# Editing a minibinder against a TIP20 domain protein

The target is a TATA-binding protein interacting (TIP20) domain-containing protein from flowering plants (Mesangiospermae).

Target sequence: MANLQMTGILEKMTGKDKDYRYMATSDLLNELNKEGFKADSDLEIKLSNIILQQLDDVAGDVSGLAVKCLAPLVKKVGEPRVVEMTNKLCEKLLNGKDQHRDIASIALKTIISEISTPSLAQSVLISLSPQLIRGITGGASF

Starting binder: LLEMARRLDAEIHDVFSSEEAKDPNDPKFQARVKILLEKMKAVIDAVLQFFKEMGAGGKKALSN

The two are predicted to dock like this:
């Protein structure tokens, strides 16, 4: 039931019309903010992947709204999903296209700002720190 | 920048192996963790600027 409604939202988020993408992303944000919203592990993966994709949207309104989805998303998914999201964003920051580095940085900081438990903080910090060092070392070496 | 990132890495391990870390609800530990998160955000900003400056230099090289 909820899966069918969410599937419709996610399909519209990948459409060609930026206004439809914006509206679908807004609908997703509203769903994420609902107290009763729950995601199984498959939905967690789909949500995280589509939101990360929307961050790279050429329409600034769409990508800006995708950033706003990150805070409630972090509250609704498990710690491994949050760590995976930060790893993917870190890859975009270090190895991605120049036009995507800014939004990746903003998204990482947004997620980090929503971390409220020492366990999640440890997982994220331990994962990101060596990646950043490797990225700096590789860039500085050349 | 690299020194900054390496110092943060060492501090992360120090904080999470400290005596305060034995009680996750200890306010001193929680404050130290928040500081680490802020420092991580600062490192992320510095890395962004590092690659933007390299991109500007790289764009010159590519146009050649």
């Amino acid at each position: 039931m909820a899966n069918l409604q969410m599937t419709g939202i996610l399909e519209k988020m990948t459409g060609k019309d930026k206004d439809y993408r914006y509206m679908a992303t807004s609908d997703l944000l509203n769903e994420l903010n609902k107290e009763g919203f729950k995601a199984d592990s498959d939905l967690e993966i789909k949500l995280s992947n589509i939101i990360l994709q929307q961050l790279d949207d050429v329409a600034g309104d769409v990508s800006g709204l995708a950033v706003k989805c990150l805070a409630p998303l972090v509250k609704k998914v498990g710690e491994p999903r949050v760590v995976e999201m930060t790893n993917k964003l870190c890859e975009k920051l270090l190895n991605g296209k120049d036009q995507h580095r800014d939004i990746a940085s903003i998204a990482l900081k947004t997620i980090i700002s929503e971390i409220s438990t020492p366990s999640l903080a440890q997982s994220v910090l331990i994962s990101l720190s060596p990646q950043l060092i490797r990225g700096i070392t590789g860039g500085a070496s050349f | 920048l690299l020194e900054m990132a390496r110092r943060l890495d060492a501090e992360i391990h120090d904080v999470f192996s400290s005596e305060e870390a034995k009680d996750p609800n200890d306010p001193k530990f929680q404050a130290r963790v928040k500081i680490l998160l802020e420092k991580m955000k600062a490192v992320i900003d510095a890395v962004l600027q590092f690659f933007k400056e390299m991109g500007a230099g790289g764009k010159k090289a590519l146009s050649n």

All structures and binding effects here come from computation, not measurement.

## L1Y+D9E+F16E+K52W

Binder Leu1 touches target Ile136, Asp9 hydrogen-bonds to target Ser129, Phe16 covers target Ala121, Gln122 and Leu125, and Lys52 pairs with target Asp102. What happens when all four change?

The step is predicted to be deleterious. The hydrogen bond and salt bridge disappear, Tyr1 only grazes the target, and Glu16 shifts to target Ile126. Putting a charge on a largely nonpolar patch may be part of the cost.

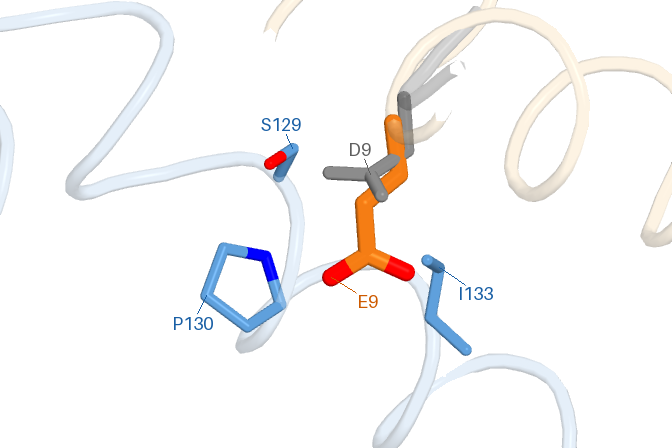
D9E near target Ser129 and Ile133, with the old side chain gray, the new one orange and target residues blue. Only one of the repeated predictions is pictured each time, with dashes for its possible hydrogen bonds; the text counts only contacts that most of the models share.

## L2R+R6Q+L48F+K59E

Binder Leu2 and Arg6 rest on target Ile136 and Ile133, Leu48 sits among target Leu93, Arg101, Asp102 and Ser105, and Lys59 is free. Is there room for a ring at 48?

The predicted effect is neutral. Phe48 and Gln6 keep their predecessors' partners, suggesting that the ring fits, while Arg2 moves to target Thr137. Binder Lys52 loses its salt bridge.

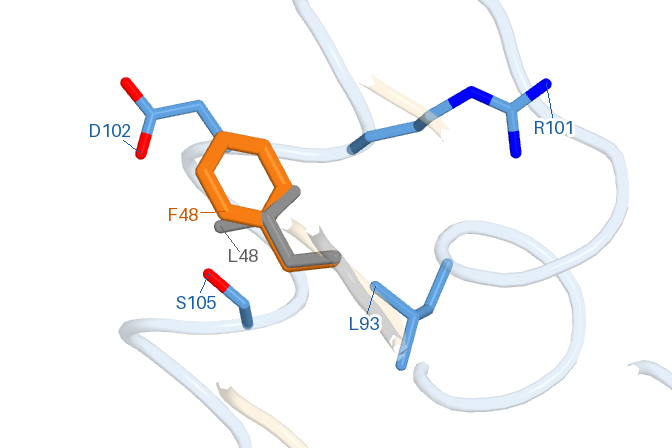
L48F among target Leu93, Arg101, Asp102 and Ser105.

## L2Q+H13D+I35L+F50Y

Binder Leu2 meets target Ile136, His13 brushes target Ile126, Phe50 lies against target Gly139 and Ala140, and Ile35 has no partner. Does added polarity matter here?

These edits are predicted to be neutral. Gln2 finds target Thr137, Asp13 loses touch, and Tyr50 just reaches target Ile136. The original contacts are probably peripheral.

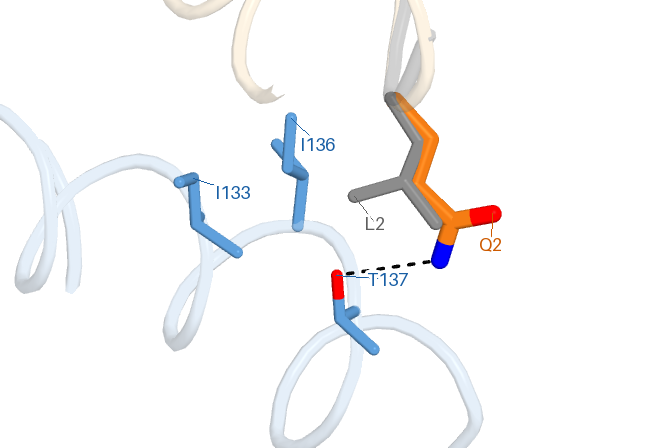
L2Q beside target Ile136 and Thr137.

## R6K+D9S+F29Y+F50Y

Binder Arg6 and Asp9 share target Ile133, with Asp9 also bonding to target Ser129. Phe29 rests on target Pro118, and Phe50 on target Gly139 and Ala140. Can similar side chains stand in?

The step comes out neutral in the prediction. Ser9 preserves the hydrogen bond and Tyr29 the proline contact, though Lys6 and Tyr50 make only glancing contact. Position 9 apparently needs no charge.

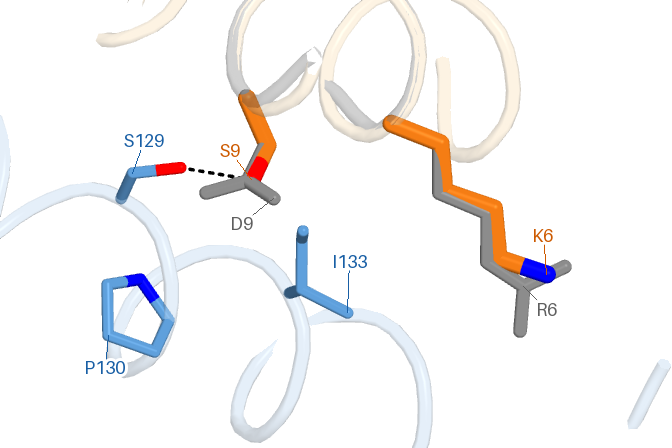
D9S and R6K near target Ser129 and Ile133.

## V43I+I44V+K52E

Binder Val43 grazes target Leu132, Ile44 lies on target Ser105 and Leu108, and Lys52 pairs with target Asp102. What does reversing that charge do?

Together, the edits are predicted to be neutral. Ile43 still grazes, Val44 adds target Lys109, and Glu52 sits near the like-charged target Asp102. The salt bridge seems dispensable.

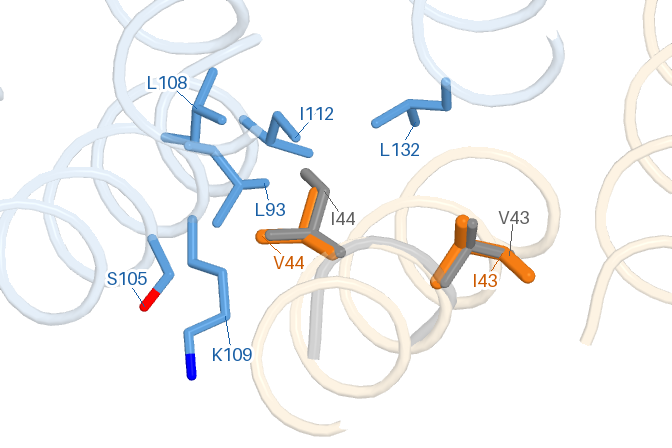
I44V and V43I near target Ser105, Leu108, Lys109 and Leu132.

## F16V+M40Y+I44Y+F51Y

Binder Met40 nestles among target Leu125, Leu128, Ser129 and Leu132. Ile44 meets target Leu108, Phe16 target Leu125, and Phe51 target Leu94 and Arg101. Will three tyrosines and a valine fit?

The prediction is strongly deleterious, with no reliable binding arrangement. Bulky, hydroxyl-bearing rings at 40 and 44 may crowd this nonpolar surface, although no edit is isolated.

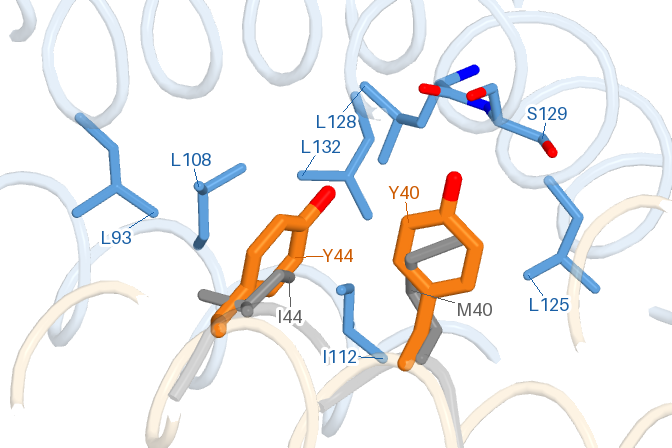
M40Y and I44Y near target Leu108, Leu125, Leu128 and Leu132.

## A5P+L37K+A42V

Binder Ala5 skims target Ser129, Ile133 and Ile136, Leu37 contacts target Ile112, Ile115, Ala121 and Leu125, and Ala42 is free. How does lysine fare in leucine's place?

The step is predicted to be beneficial, and all three edits enter the best design so far. Lys37 lies along target Ile112 and hydrogen-bonds to the backbone there and at Ile115, while Pro5 settles on target Ile133 and Ile136. Either could help, since lysine can reach backbone carbonyls and proline adds nonpolar surface.

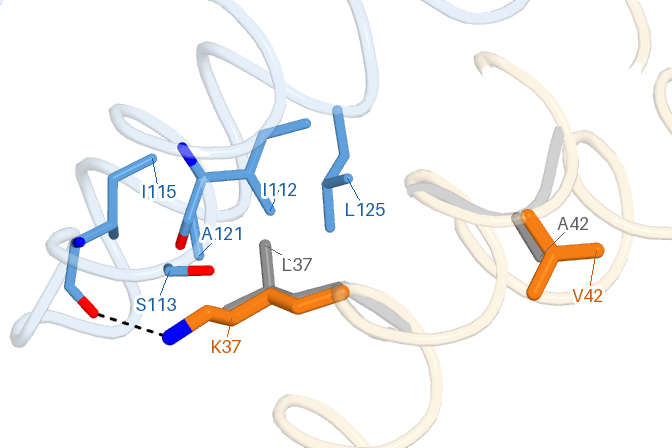
L37K and A42V, with target Ile112, Ile115, Ala121 and Leu125.

## L2F+L36F+M40E+D45E

Binder Leu2 now touches target Thr137, Leu36 meets target Leu125, Asp45 pairs with target Lys109, and Met40 lies among the target leucines. Can that cluster accept an acid?

This combination is predicted to be highly deleterious, and the binder's placement becomes uncertain. Glu40 is the likeliest cause, because burying a charge means stripping away its water.

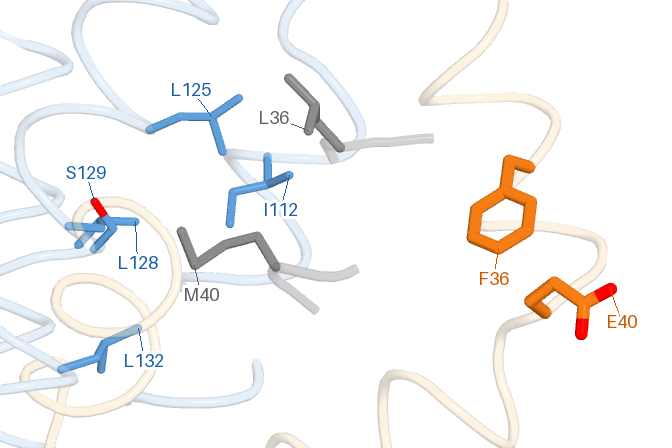
M40E and L36F laid onto the earlier design's pose, near target Leu125, Leu128 and Leu132.

## M40K+I44V+L48V+G55A

Binder Met40 faces the target leucines, Ile44 contacts target Leu108, Leu48 meets target Leu93, and Gly55 brushes target Asp98. What about a positive charge at 40?

A large deleterious effect is predicted, again without a dependable complex. I44V was tolerated earlier, so suspicion falls on burying Lys40, and perhaps on the shorter Val48.

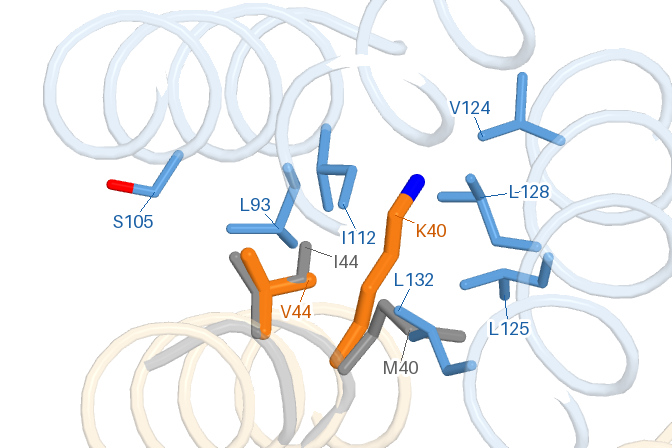
M40K and I44V laid onto the earlier design's pose, near target Ser105, Leu125 and Leu132.

## S17T+K37L+V47T+L48Y

Binder Lys37 bonds to the target backbone, Val47 touches target Leu93, Leu132 and Ile136, Leu48 sits by target Arg101 and Asp102, and Ser17 is free. Does restoring Leu37 matter?

The set is predicted to be neutral. Leu37 regains its nonpolar contacts, while Thr47 and Tyr48 keep the same neighbors. Lysine alone therefore may not explain the earlier gain.

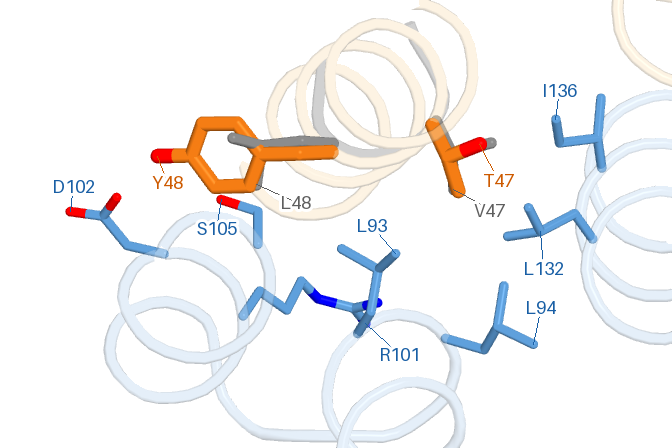
L48Y and V47T near target Leu93, Arg101, Asp102 and Ile136.

## D9Q+L36W+D45Q+L48W

Binder Asp9 bonds to target Ser129, Leu36 touches target Leu125, Asp45 pairs with target Lys109, and Leu48 adjoins target Asp102. Do larger side chains help?

The step is predicted to be sharply deleterious. Trp36 spreads over more of the target, Trp48 hydrogen-bonds to target Asp102 and Gln45 to target Lys109, but Gln9 loses contact. Binder Met40 also leaves target Leu128, so the tryptophans may disturb the fit.

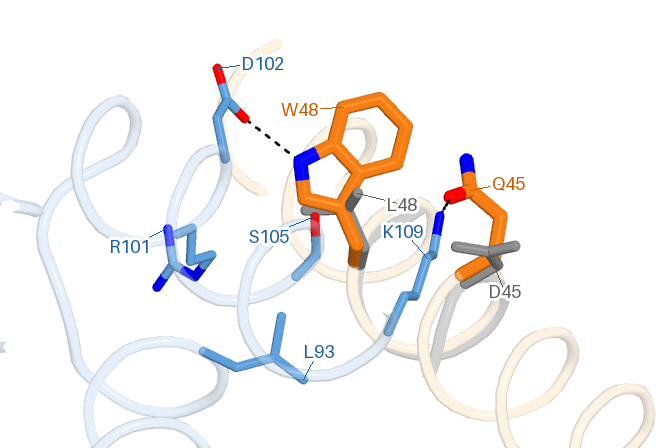
L48W and D45Q near target Asp102, Ser105 and Lys109.

## K37Q+D45S+K59P

Binder Lys37 bonds to the backbone of target Ile112 and Ile115, Asp45 pairs with target Lys109, and Lys59 is free. Are these charges needed?

Removing them is predicted to be neutral. Gln37 keeps both backbone bonds and Ser45 hydrogen-bonds to target Lys109, so uncharged polar groups appear sufficient.

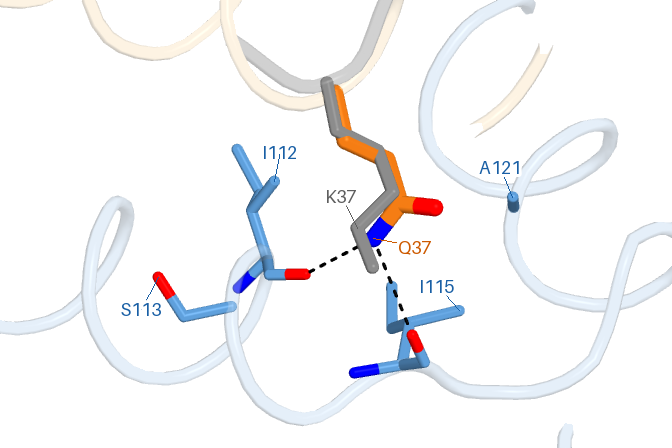
K37Q beside target Ile112, Ile115 and Ala121.

## K28R+A56K+A61L

Binder Lys28, Ala56 and Ala61 make no lasting contact with the target. Can editing them still matter?

Here the predicted result is neutral. The replacements find no partners either, which probably explains it.

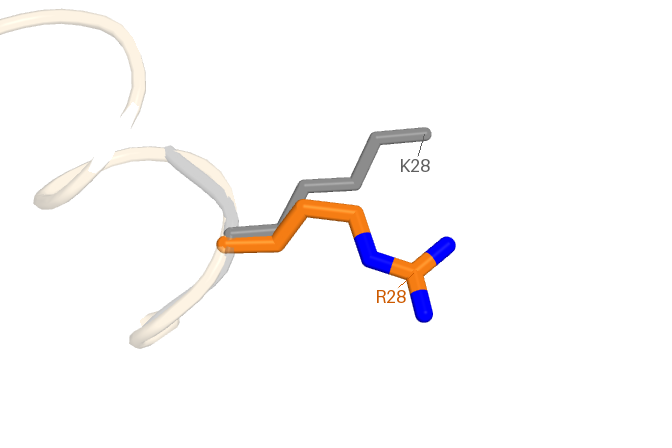
K28R, with no target residue close enough to draw.

## E3R+F29L+I35T+D45S

Binder Phe29 rests on target Pro118 and Asp45 pairs with target Lys109, while Glu3 and Ile35 touch no target residue. What follows from changing these together?

A beneficial effect is predicted, and the best design so far takes all four edits. Leu29 keeps the proline contact, Ser45 hydrogen-bonds to target Lys109, and binder Lys37 picks up target Ser113. These modest shifts do not clearly explain the gain.

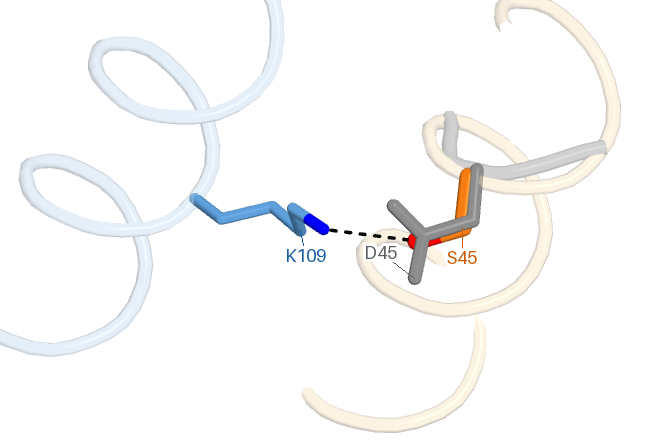
D45S beside target Lys109.

## R6T+F16S+K37M+L48Q

Binder Arg6 touches target Ile133, Phe16 covers target Ala121 and Gln122, Lys37 bonds to the target backbone, and Leu48 reaches target Leu93. Can polar groups serve at 16 and 48?

The edits are predicted to be strongly deleterious. Thr6 and Ser16 hardly reach the target, and Met37 trades hydrogen bonds for packing. Gln48 bonds to target Asp102 and Ser105 but leaves Leu93 and Arg101. Lost packing at 16 and 48 is a plausible cause.

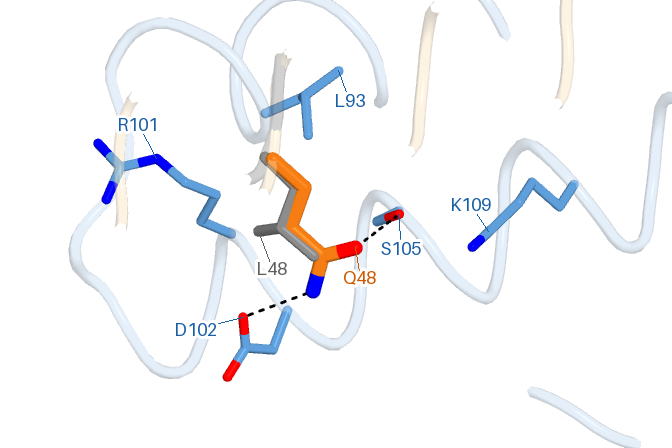
L48Q among target Leu93, Arg101, Asp102 and Ser105.

## P5M+L29F+K37Q+A61L

Binder Pro5 touches target Ile136, Leu29 meets target Pro118, Lys37 bonds to the target backbone, and Ala61 is free. Is a longer side chain useful at 5?

The predicted effect is deleterious by a wide margin. Met5 adds target Leu132 and Ile133, but binder Leu2 loses target Ile136 and Arg6 loses target Ile133. Phe29 and Gln37 keep the main contacts. Since the other three replacements were tolerated in earlier designs, Met5 may be displacing its neighbors.

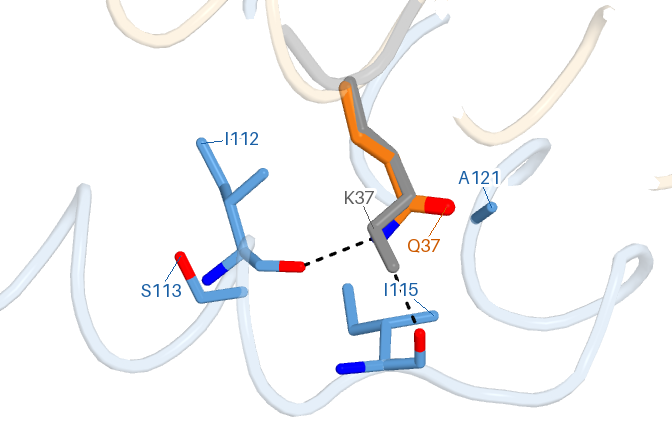
K37Q near target Ile112, Ser113 and Ile115.

## L2H+I12Y+F16V

Binder Leu2 touches target Ile136 and Thr137, Ile12 meets target Leu125, and Phe16 covers target Ala121 and Gln122. Can the ring move from 16 to 12?

This step is predicted to be very deleterious. Tyr12 hydrogen-bonds to target Gln122 and the backbone of Pro118, but His2 and Val16 scarcely make contact. Binder Leu1, Arg6 and Asp9 also lose packing, suggesting that the first helix sits less well.

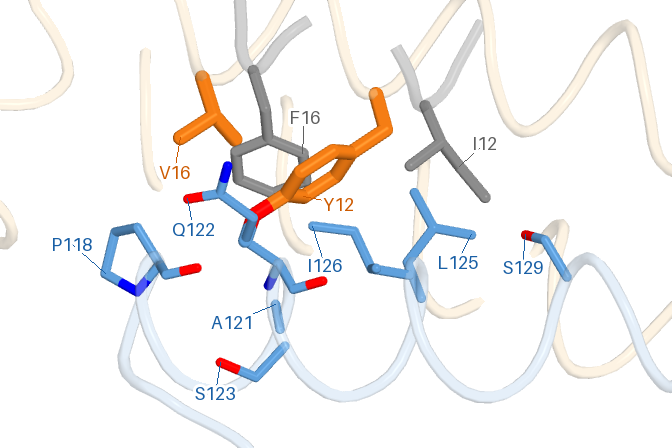
I12Y and F16V near target Pro118, Ala121, Gln122 and Leu125.

## The resulting design

The best design overall carries E3R+A5P+F29L+I35T+L37K+A42V+D45S. It is predicted to be far better than the start, with a confidently modelled interface.

Final binder: LLRMPRRLDAEIHDVFSSEEAKDPNDPKLQARVKTLKEKMKVVISAVLQFFKEMGAGGKKALSN

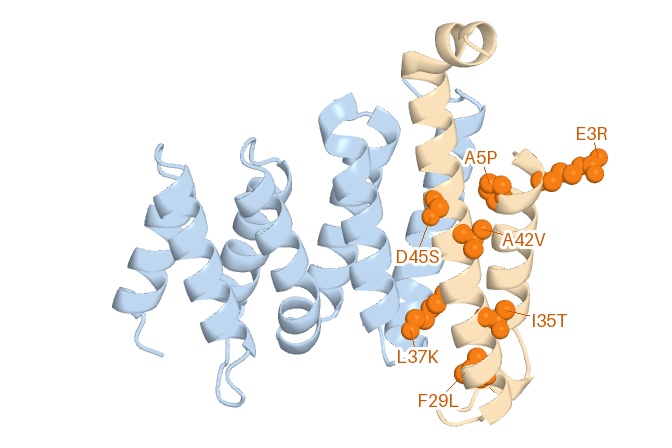
The final complex, with the target pale blue, the binder pale orange and the changed side chains as orange spheres.

## What this target wants

The predictions favor a nonpolar center, with binder Met40 against target Leu125, Leu128 and Leu132, flanked by isoleucine or valine at 44. They also favor Phe16 over target Ala121 and Gln122, and leucine, phenylalanine or tyrosine at 48 beside target Leu93.

Around that center, short hydrogen-bonding side chains suit the target: aspartate or serine at binder 9 for target Ser129, and at 45 for target Lys109. Binder 37 accepts lysine or glutamine for backbone bonds, or leucine for packing. Compact Pro5 fits beside target Ile136, and neither salt bridge looks essential.

The predictions argue against charge or tyrosine at binder 40, losing the ring at 16, lengthening 9, and adding bulk at 5, 12 or 36. Because edits always came in groups, these preferences are inferences from patterns across the steps.